User: The target is an invasion associated locus B family protein from Paracoccaceae, possibly a single domain of it: MRHLAKAFFSALLLQMAGMAFAQGEDGPAPVSREEVGDWAIECFDEAETECQLYQRVLTQDPLVVAMVVTFYPIADGAFNAQIALPLGVDLSQRPELRLDAEPGIPLAWSRCIALGCLVEGSFNAGLMARIQDADQVVLAVFNPNGGELTIPLYMEGFEEAVSRLSTAEPALEPEAEAEPAPEIAPESE

The starting design is a 91-residue minibinder: MENIEVELELIKEIGDNIEIYKAFVDDDGEDKTYYLVVIKEEDYYLPFLYDEDGRLLPGIGLTDKEYELTDDVLKRMVRVYIEFYKQFINN

A model of the two together, with the target as the first chain:
Amino acid sequence: MRHLAKAFFSALLLQMAGMAFAQGEDGPAPVSREEVGDWAIECFDEAETECQLYQRVLTQDPLVVAMVVTFYPIADGAFNAQIALPLGVDLSQRPELRLDAEPGIPLAWSRCIALGCLVEGSFNAGLMARIQDADQVVLAVFNPNGGELTIPLYMEGFEEAVSRLSTAEPALEPEAEAEPAPEIAPESE
Amino acid sequence: MENIEVELELIKEIGDNIEIYKAFVDDDGEDKTYYLVVIKEEDYYLPFLYDEDGRLLPGIGLTDKEYELTDDVLKRMVRVYIEFYKQFINN
Repeated sequence: MRHLAKAFFSALLLQMAGMAFAQGEDGPAPVSREEVGDWAIECFDEAETECQLYQRVLTQDPLVVAMVVTFYPIADGAFNAQIALPLGVDLSQRPELRLDAEPGIPLAWSRCIALGCLVEGSFNAGLMARIQDADQVVLAVFNPNGGELTIPLYMEGFEEAVSRLSTAEPALEPEAEAEPAPEIAPESE
Repeated sequence: MENIEVELELIKEIGDNIEIYKAFVDDDGEDKTYYLVVIKEEDYYLPFLYDEDGRLLPGIGLTDKEYELTDDVLKRMVRVYIEFYKQFINN
């Protein structure tokens, strides 16, 4: 008599890990929201220790969302960025962050979901400062057949919002009293 | 003159959450056909626009559920997608 108990029915709990869009896909909803100009500060706990910056950028018709941007603070004045950009774009061409007339900063595609194709990455304090000092901030994506789409990011209130989240861990403001120890950039070739 | 006129015909419903429309578009005197697919999620709609050959046009298509899917709203979805696509081909 043989009993083959193949009763390993794994209830596959698909944790769609790791993305808390403010739009409420799979992530917890914020418990509080405060608008600061074009940005929202959204917090996920009553003590307001788990907060993010959030902006939805609309098309000319407010019916449709063109882009969603979140910044979540991490150490040393850096932020983790998530940027949801349009579907149907050329993933072989990196999207660009464009600050005024400066050369575009290539960003890295991560993955596409129903809400858009995502850029995910860490923006250090220096890049955050460059973004907040820019007059025009634009995201660019590329068409498979050539051409590009540019989507403006609106900056009213960004400096204040970044400052409020950054003061949870004070940034070091080094006075220039350190002993100079310049590292020479290697020249080759 | 950028004048986009849209007429819609509901073609198909799939379950309780997907509607497919044929879109007849007059874009500055040029007639074109598209297909609008609207996916109904719990808190939002996801509109997707396909050309006559079945190619998806670029665009983020989130629309908040506070909008009703009226004829006007559906036509605006089509118009937004076409305007996004024009930005690609003009840049």

Where does it sit on the target?

Model: It covers a largely hydrophobic surface of strands and loops. The binder's helix lies against the target loop from Thr59 to Val64, while binder Gly59 and Leu62 form backbone hydrogen bonds with target Leu87 and Val65. Binder Asp64 and Arg76 make salt bridges with target Arg56 and Asp61, and binder Phe88 rests near target Val141 and Leu149. All structures and binding outcomes here are computational estimates, and none has been measured.

User: What does Arg76Thr do to the starting binder?

Model: The predicted effect is negative. From the binder's helix, Arg76 pairs with target Asp61 and leans on target Leu63. Threonine is short and uncharged, so it probably cannot replace those interactions, though this candidate has no reliable modelled placement to check. The starting design remains the current lead.

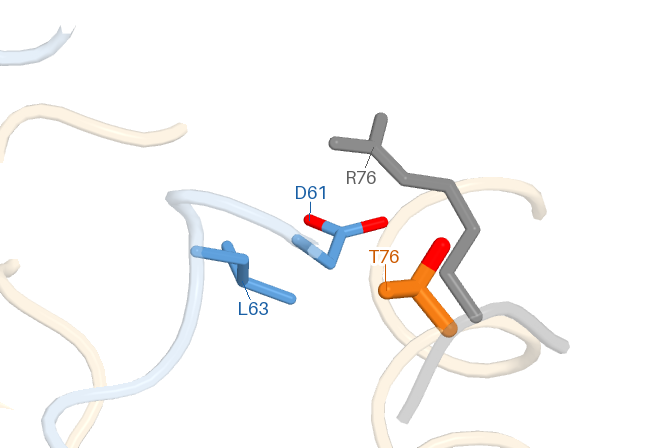
Arg76Thr beside target Asp61 and Leu63, with the old side chain in gray, the new one in orange and target residues in blue. Here and below, any dashes link polar atoms that lie close in one sampled model; some don't hold up in repeat predictions, and the text doesn't count them.

User: What about Glu2Ser?

Model: The predicted effect is neutral. This loop position near the binder's amino terminus has no consistent contact with the target as either residue, and the swap is not kept.

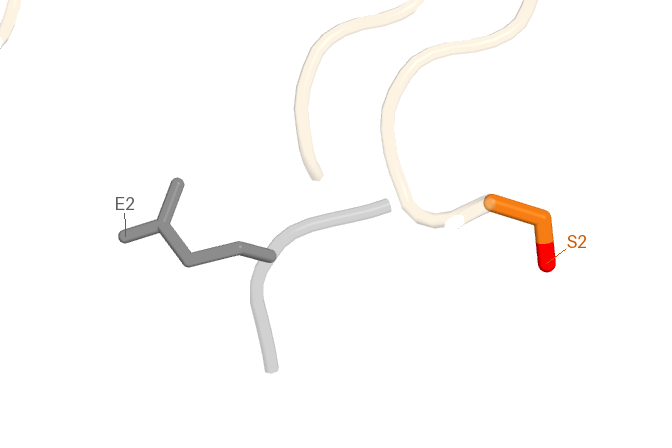
Glu2Ser, with the old binder laid onto the new pose and no target residue close enough to draw.

User: How does Arg76Leu fare?

Model: It is inferior by the score. Leucine could in principle offer a hydrophobic surface to target Leu63, but it cannot form arginine's salt bridge with target Asp61. The missing charge is a plausible cause, although the predicted complex is too uncertain to show new contacts.

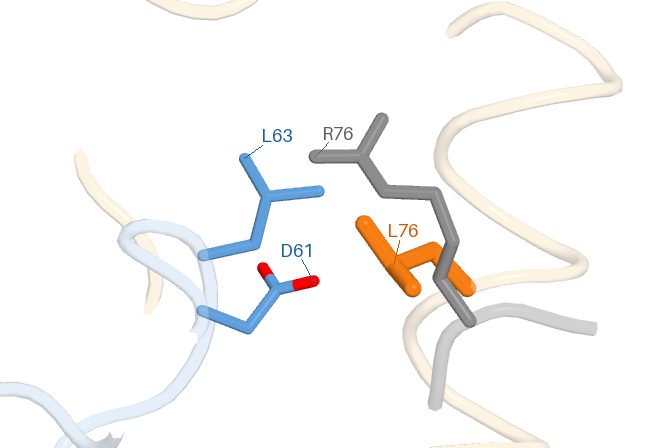
Arg76Leu with target Asp61 and Leu63.

User: And Arg76Phe?

Model: The predicted effect is strongly negative. Again no dependable pose emerges. All three replacements remove a long, positive side chain beside target Asp61, which suggests that the charge pairing matters, and a rigid ring may also be harder to accommodate. The current lead keeps Arg76.

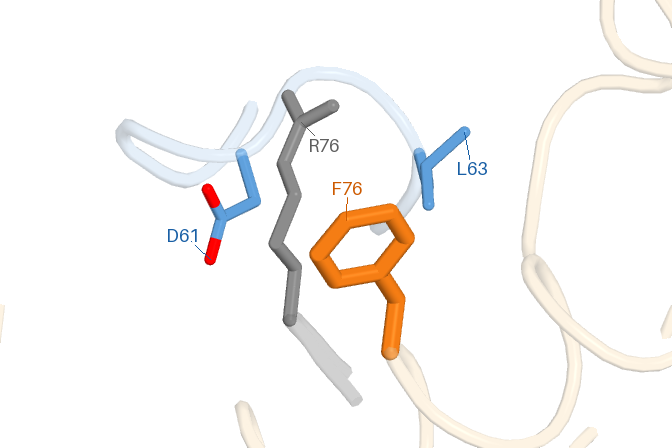
Arg76Phe with target Asp61 and Leu63.

User: What happens with Ile60Leu?

Model: This candidate is about level with the current lead. Ile60, in a binder loop, only grazes target Val64, Val65, Ala66 and Pro86. Leucine, similarly hydrophobic but branched farther from the backbone, settles against Val65 and Ala66 as the binder shifts. That closer contact brings no clear predicted benefit, so isoleucine stays.

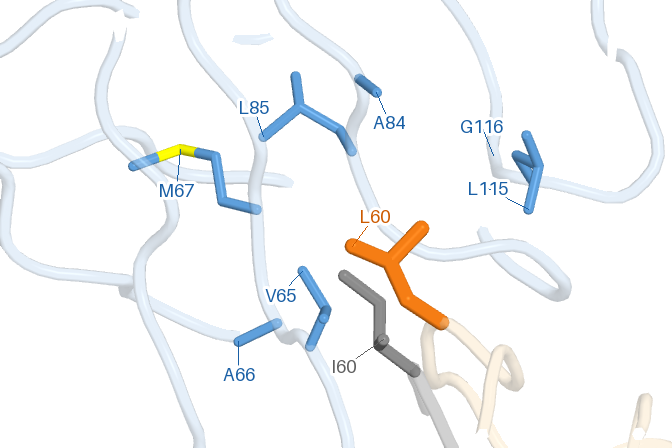
Ile60Leu among target residues including Val65, Ala66, Ala84 and Leu115.

User: How about Phe84Leu?

Model: By the score, little changes. Phe84 on the binder's helix touches target Thr59, Ala66 and Leu149, whereas leucine retains only Thr59 in a shifted pose. A smaller hydrophobic side chain seems tolerable in this setting, but the swap is not adopted.

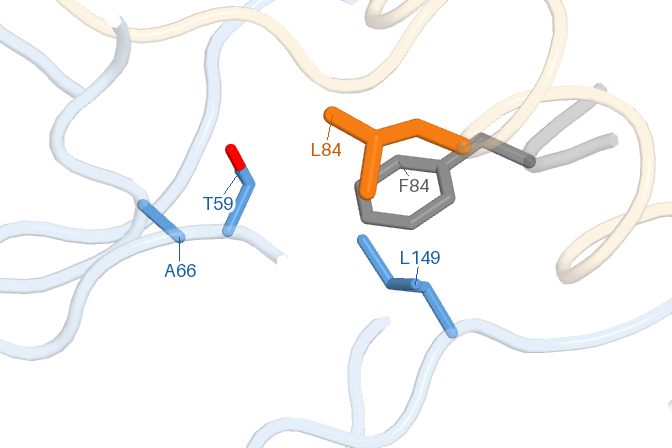
Phe84Leu with target Thr59, Ala66 and Leu149.

User: What does Val80Ala do?

Model: The predicted effect is positive, and this candidate becomes the current lead. Valine on the binder's helix meets target Thr59, Asp61 and Val64. Alanine keeps the latter two, and the binder repositions. Its Ile60 now forms a backbone hydrogen bond with target Val65 and nestles against target Ala84 and Leu115.

In exchange, binder Leu62 loses its backbone bond to target Val65, binder Asp64 its salt bridge to target Arg56, and binder Val73 its contact with target Leu63. The smaller side chain may let the binder seat more favorably overall, with the benefit arising away from the swap itself.

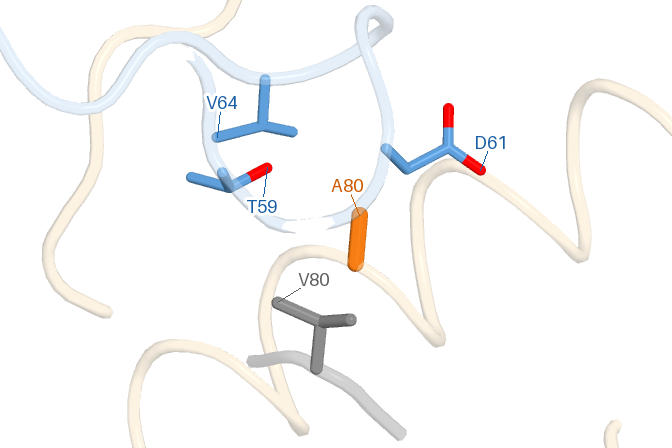
Val80Ala with target Thr59, Asp61 and Val64.

User: What comes of Phe24Tyr?

Model: The result is roughly a tie with the current lead. Neither ring, on the binder's second strand, steadily engages the target. A backbone hydrogen bond appears elsewhere, between binder Asn90 and target Glu148, without an evident advantage, so Phe24 stays.

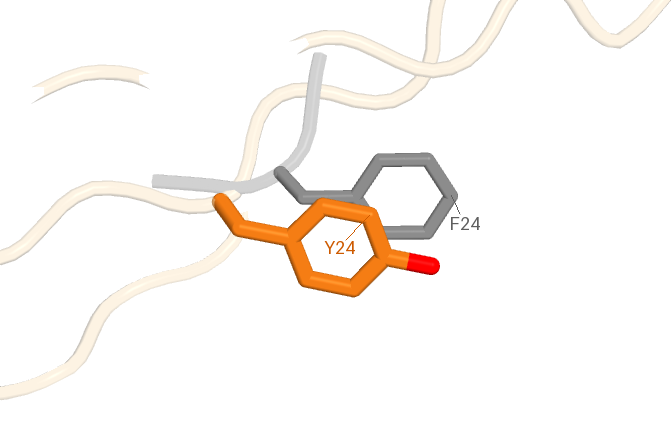
Phe24Tyr, with no target residue near enough to show.

User: And Gln87Phe?

Model: That candidate is inferior by the score and is dropped. Gln87, at the end of the binder's helix, lies against target Leu149, while phenylalanine finds no stable contact. Losing that packing may explain the result. A more hydrophobic side chain need not reach a nearby hydrophobic partner.

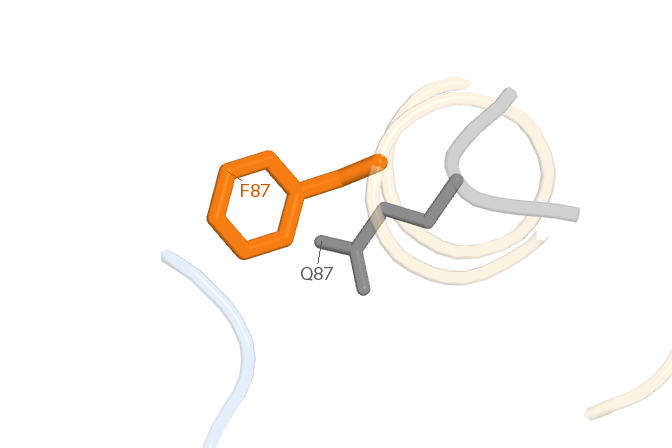
Gln87Phe, with the old binder superimposed on the new pose and no target residue within drawing range.

User: What is the outcome of Pro47Asn?

Model: It is far superior by the score and becomes the current lead, carrying Val80Ala with it. Pro47, on the binder's fourth strand, only brushes target Leu63. Asparagine hydrogen-bonds to that residue's backbone, which proline's side chain cannot do. The pose adjusts, restoring the salt bridge from binder Asp64 to target Arg56 and the contact of binder Val73 with target Leu63.

The new bond plausibly anchors this target loop, and removing proline may also relax the binder's strand. This one swap cannot separate those explanations.

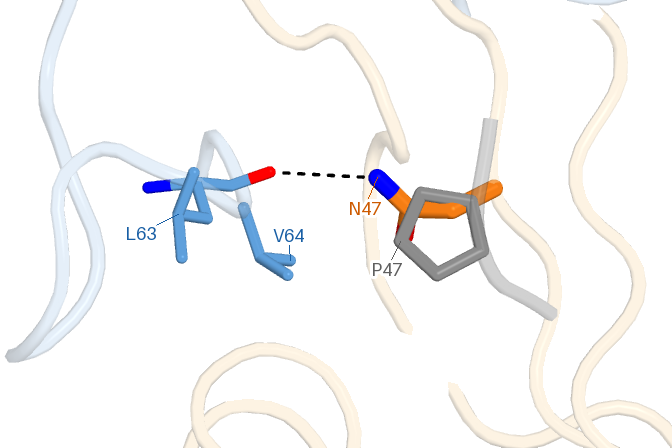
Pro47Asn with target Leu63 and Val64.

User: How does Phe84Gln compare?

Model: Its predicted effect is negative. In the current lead, binder Phe84 spans target Thr59, Ala66, Pro86, Leu149 and Ile151, and glutamine holds on to only Leu149. Since leucine is tolerated in the starting design, this mostly nonpolar patch probably prefers a hydrophobic partner, though the two swaps occur in different backgrounds. Phe84 is retained.

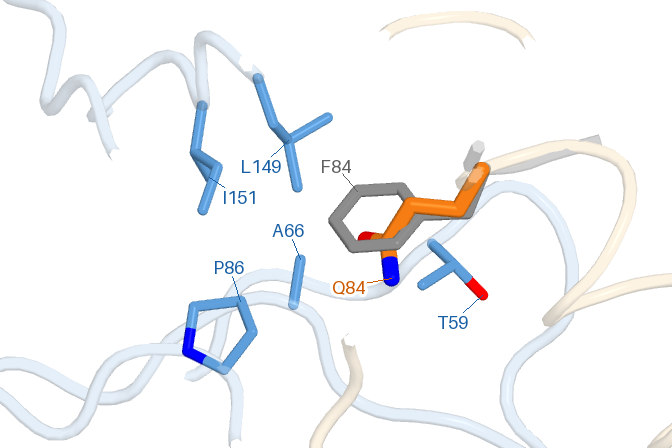
Phe84Gln with target Thr59, Ala66, Pro86, Leu149 and Ile151.

User: What about Lys65Ser?

Model: By the score it is inferior, so Lys65 stays. Neither residue at this binder loop position makes lasting contact with the target, but the neighboring Asp64 loses its salt bridge to target Arg56. The effect may therefore be indirect, through the shape or mobility of the loop.

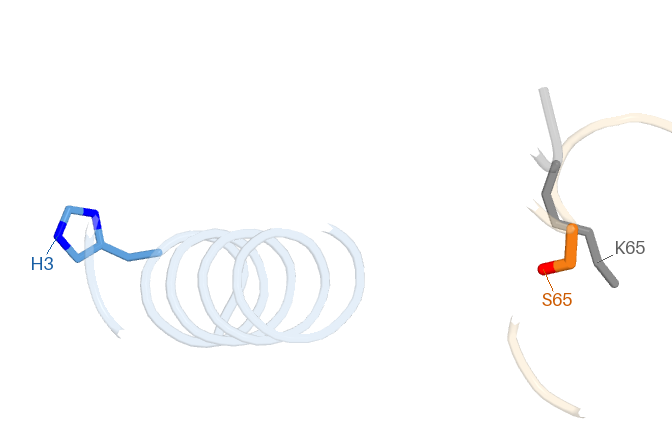
Lys65Ser with target His3.

User: What does Phe88Tyr change?

Model: The predicted effect is about neutral. Phe88, just past the binder's helix, contacts target Val141, Phe142, Asn143, Glu148 and Leu149. Tyrosine trades Glu148 for target Val89 and hydrogen-bonds to the backbones of target Asp90 and Phe142, while its own backbone bonds to Asn143. Meanwhile, binder Tyr85 loses its hydrogen bond to Asn143. The gains and losses may cancel, and the current lead keeps phenylalanine.

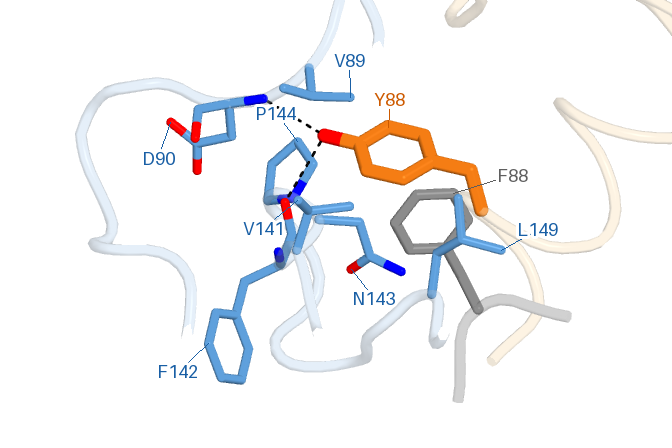
Phe88Tyr among target residues including Val89, Asp90, Phe142 and Asn143.

User: And Tyr81Glu?

Model: This candidate is far inferior by the score and is set aside. Both residues touch target Val64 from the binder's helix, but other contacts disappear. Binder Asn47 loses its hydrogen bond to target Leu63, binder Met77 leaves that same leucine, and binder Tyr85 no longer bonds to target Asn143. Binder Leu62 does gain contact with target Val65. Replacing an aromatic ring with a charge beside a hydrophobic residue probably unsettles the surrounding interface.

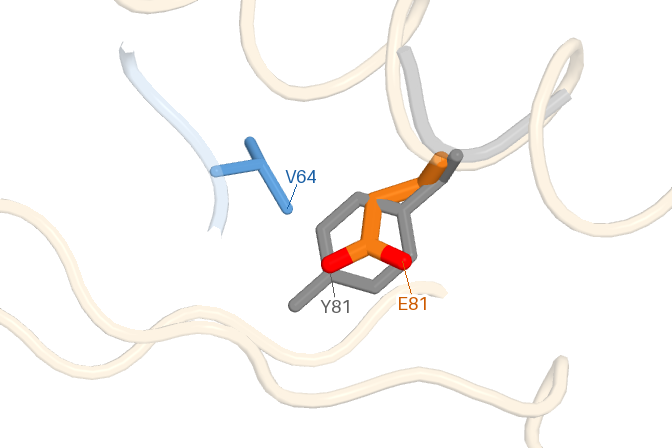
Tyr81Glu with target Val64.

User: How does Glu42Ser turn out?

Model: It is essentially unchanged by the score. Neither glutamate nor serine in this binder loop maintains contact with the target, and the swap is not carried forward.

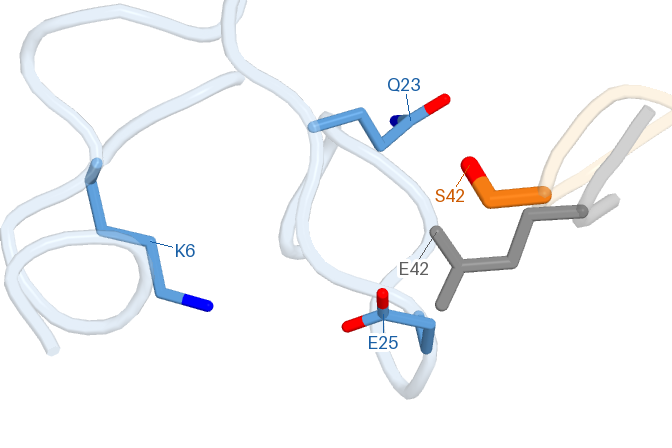
Glu42Ser with target Lys6, Gln23 and Glu25.

User: Which design is best overall?

Model: The one carrying Pro47Asn + Val80Ala, which is far superior to the start by the score and has a confidently predicted interface. Its sequence is: MENIEVELELIKEIGDNIEIYKAFVDDDGEDKTYYLVVIKEEDYYLNFLYDEDGRLLPGIGLTDKEYELTDDVLKRMVRAYIEFYKQFINN

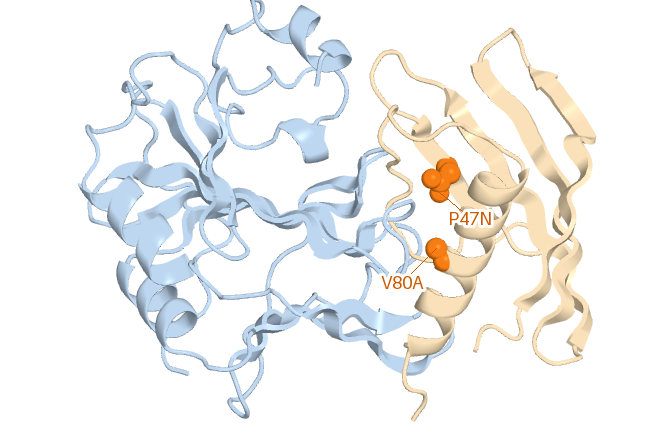
The whole final complex, with the target in pale blue, the binder in pale orange and the side chains from Pro47Asn + Val80Ala as orange spheres.

User: What does this target want from a binder?

Model: The predictions favor a close fit around the target loop containing Asp61, Leu63 and Val64. On the binder, that means asparagine at 47 to hydrogen-bond to the loop's backbone, arginine at 76 to pair with its aspartate, small alanine at 80, and tyrosine over glutamate at 81.

Beyond that loop, they favor a hydrophobic side chain at binder position 84, and accept phenylalanine or tyrosine at 88. In the final model, binder Gly59 and Ile60 bond backbone to backbone with target Leu87 and Val65, and binder Asp64 pairs with target Arg56, perhaps supported by binder Lys65.

The predictions argue against uncharged replacements at binder position 76, a negative charge at 81, glutamine at 84, phenylalanine at 87 and serine at 65. The swaps at 2, 24 and 42, which lack steady target contact, offer no clear predicted gain.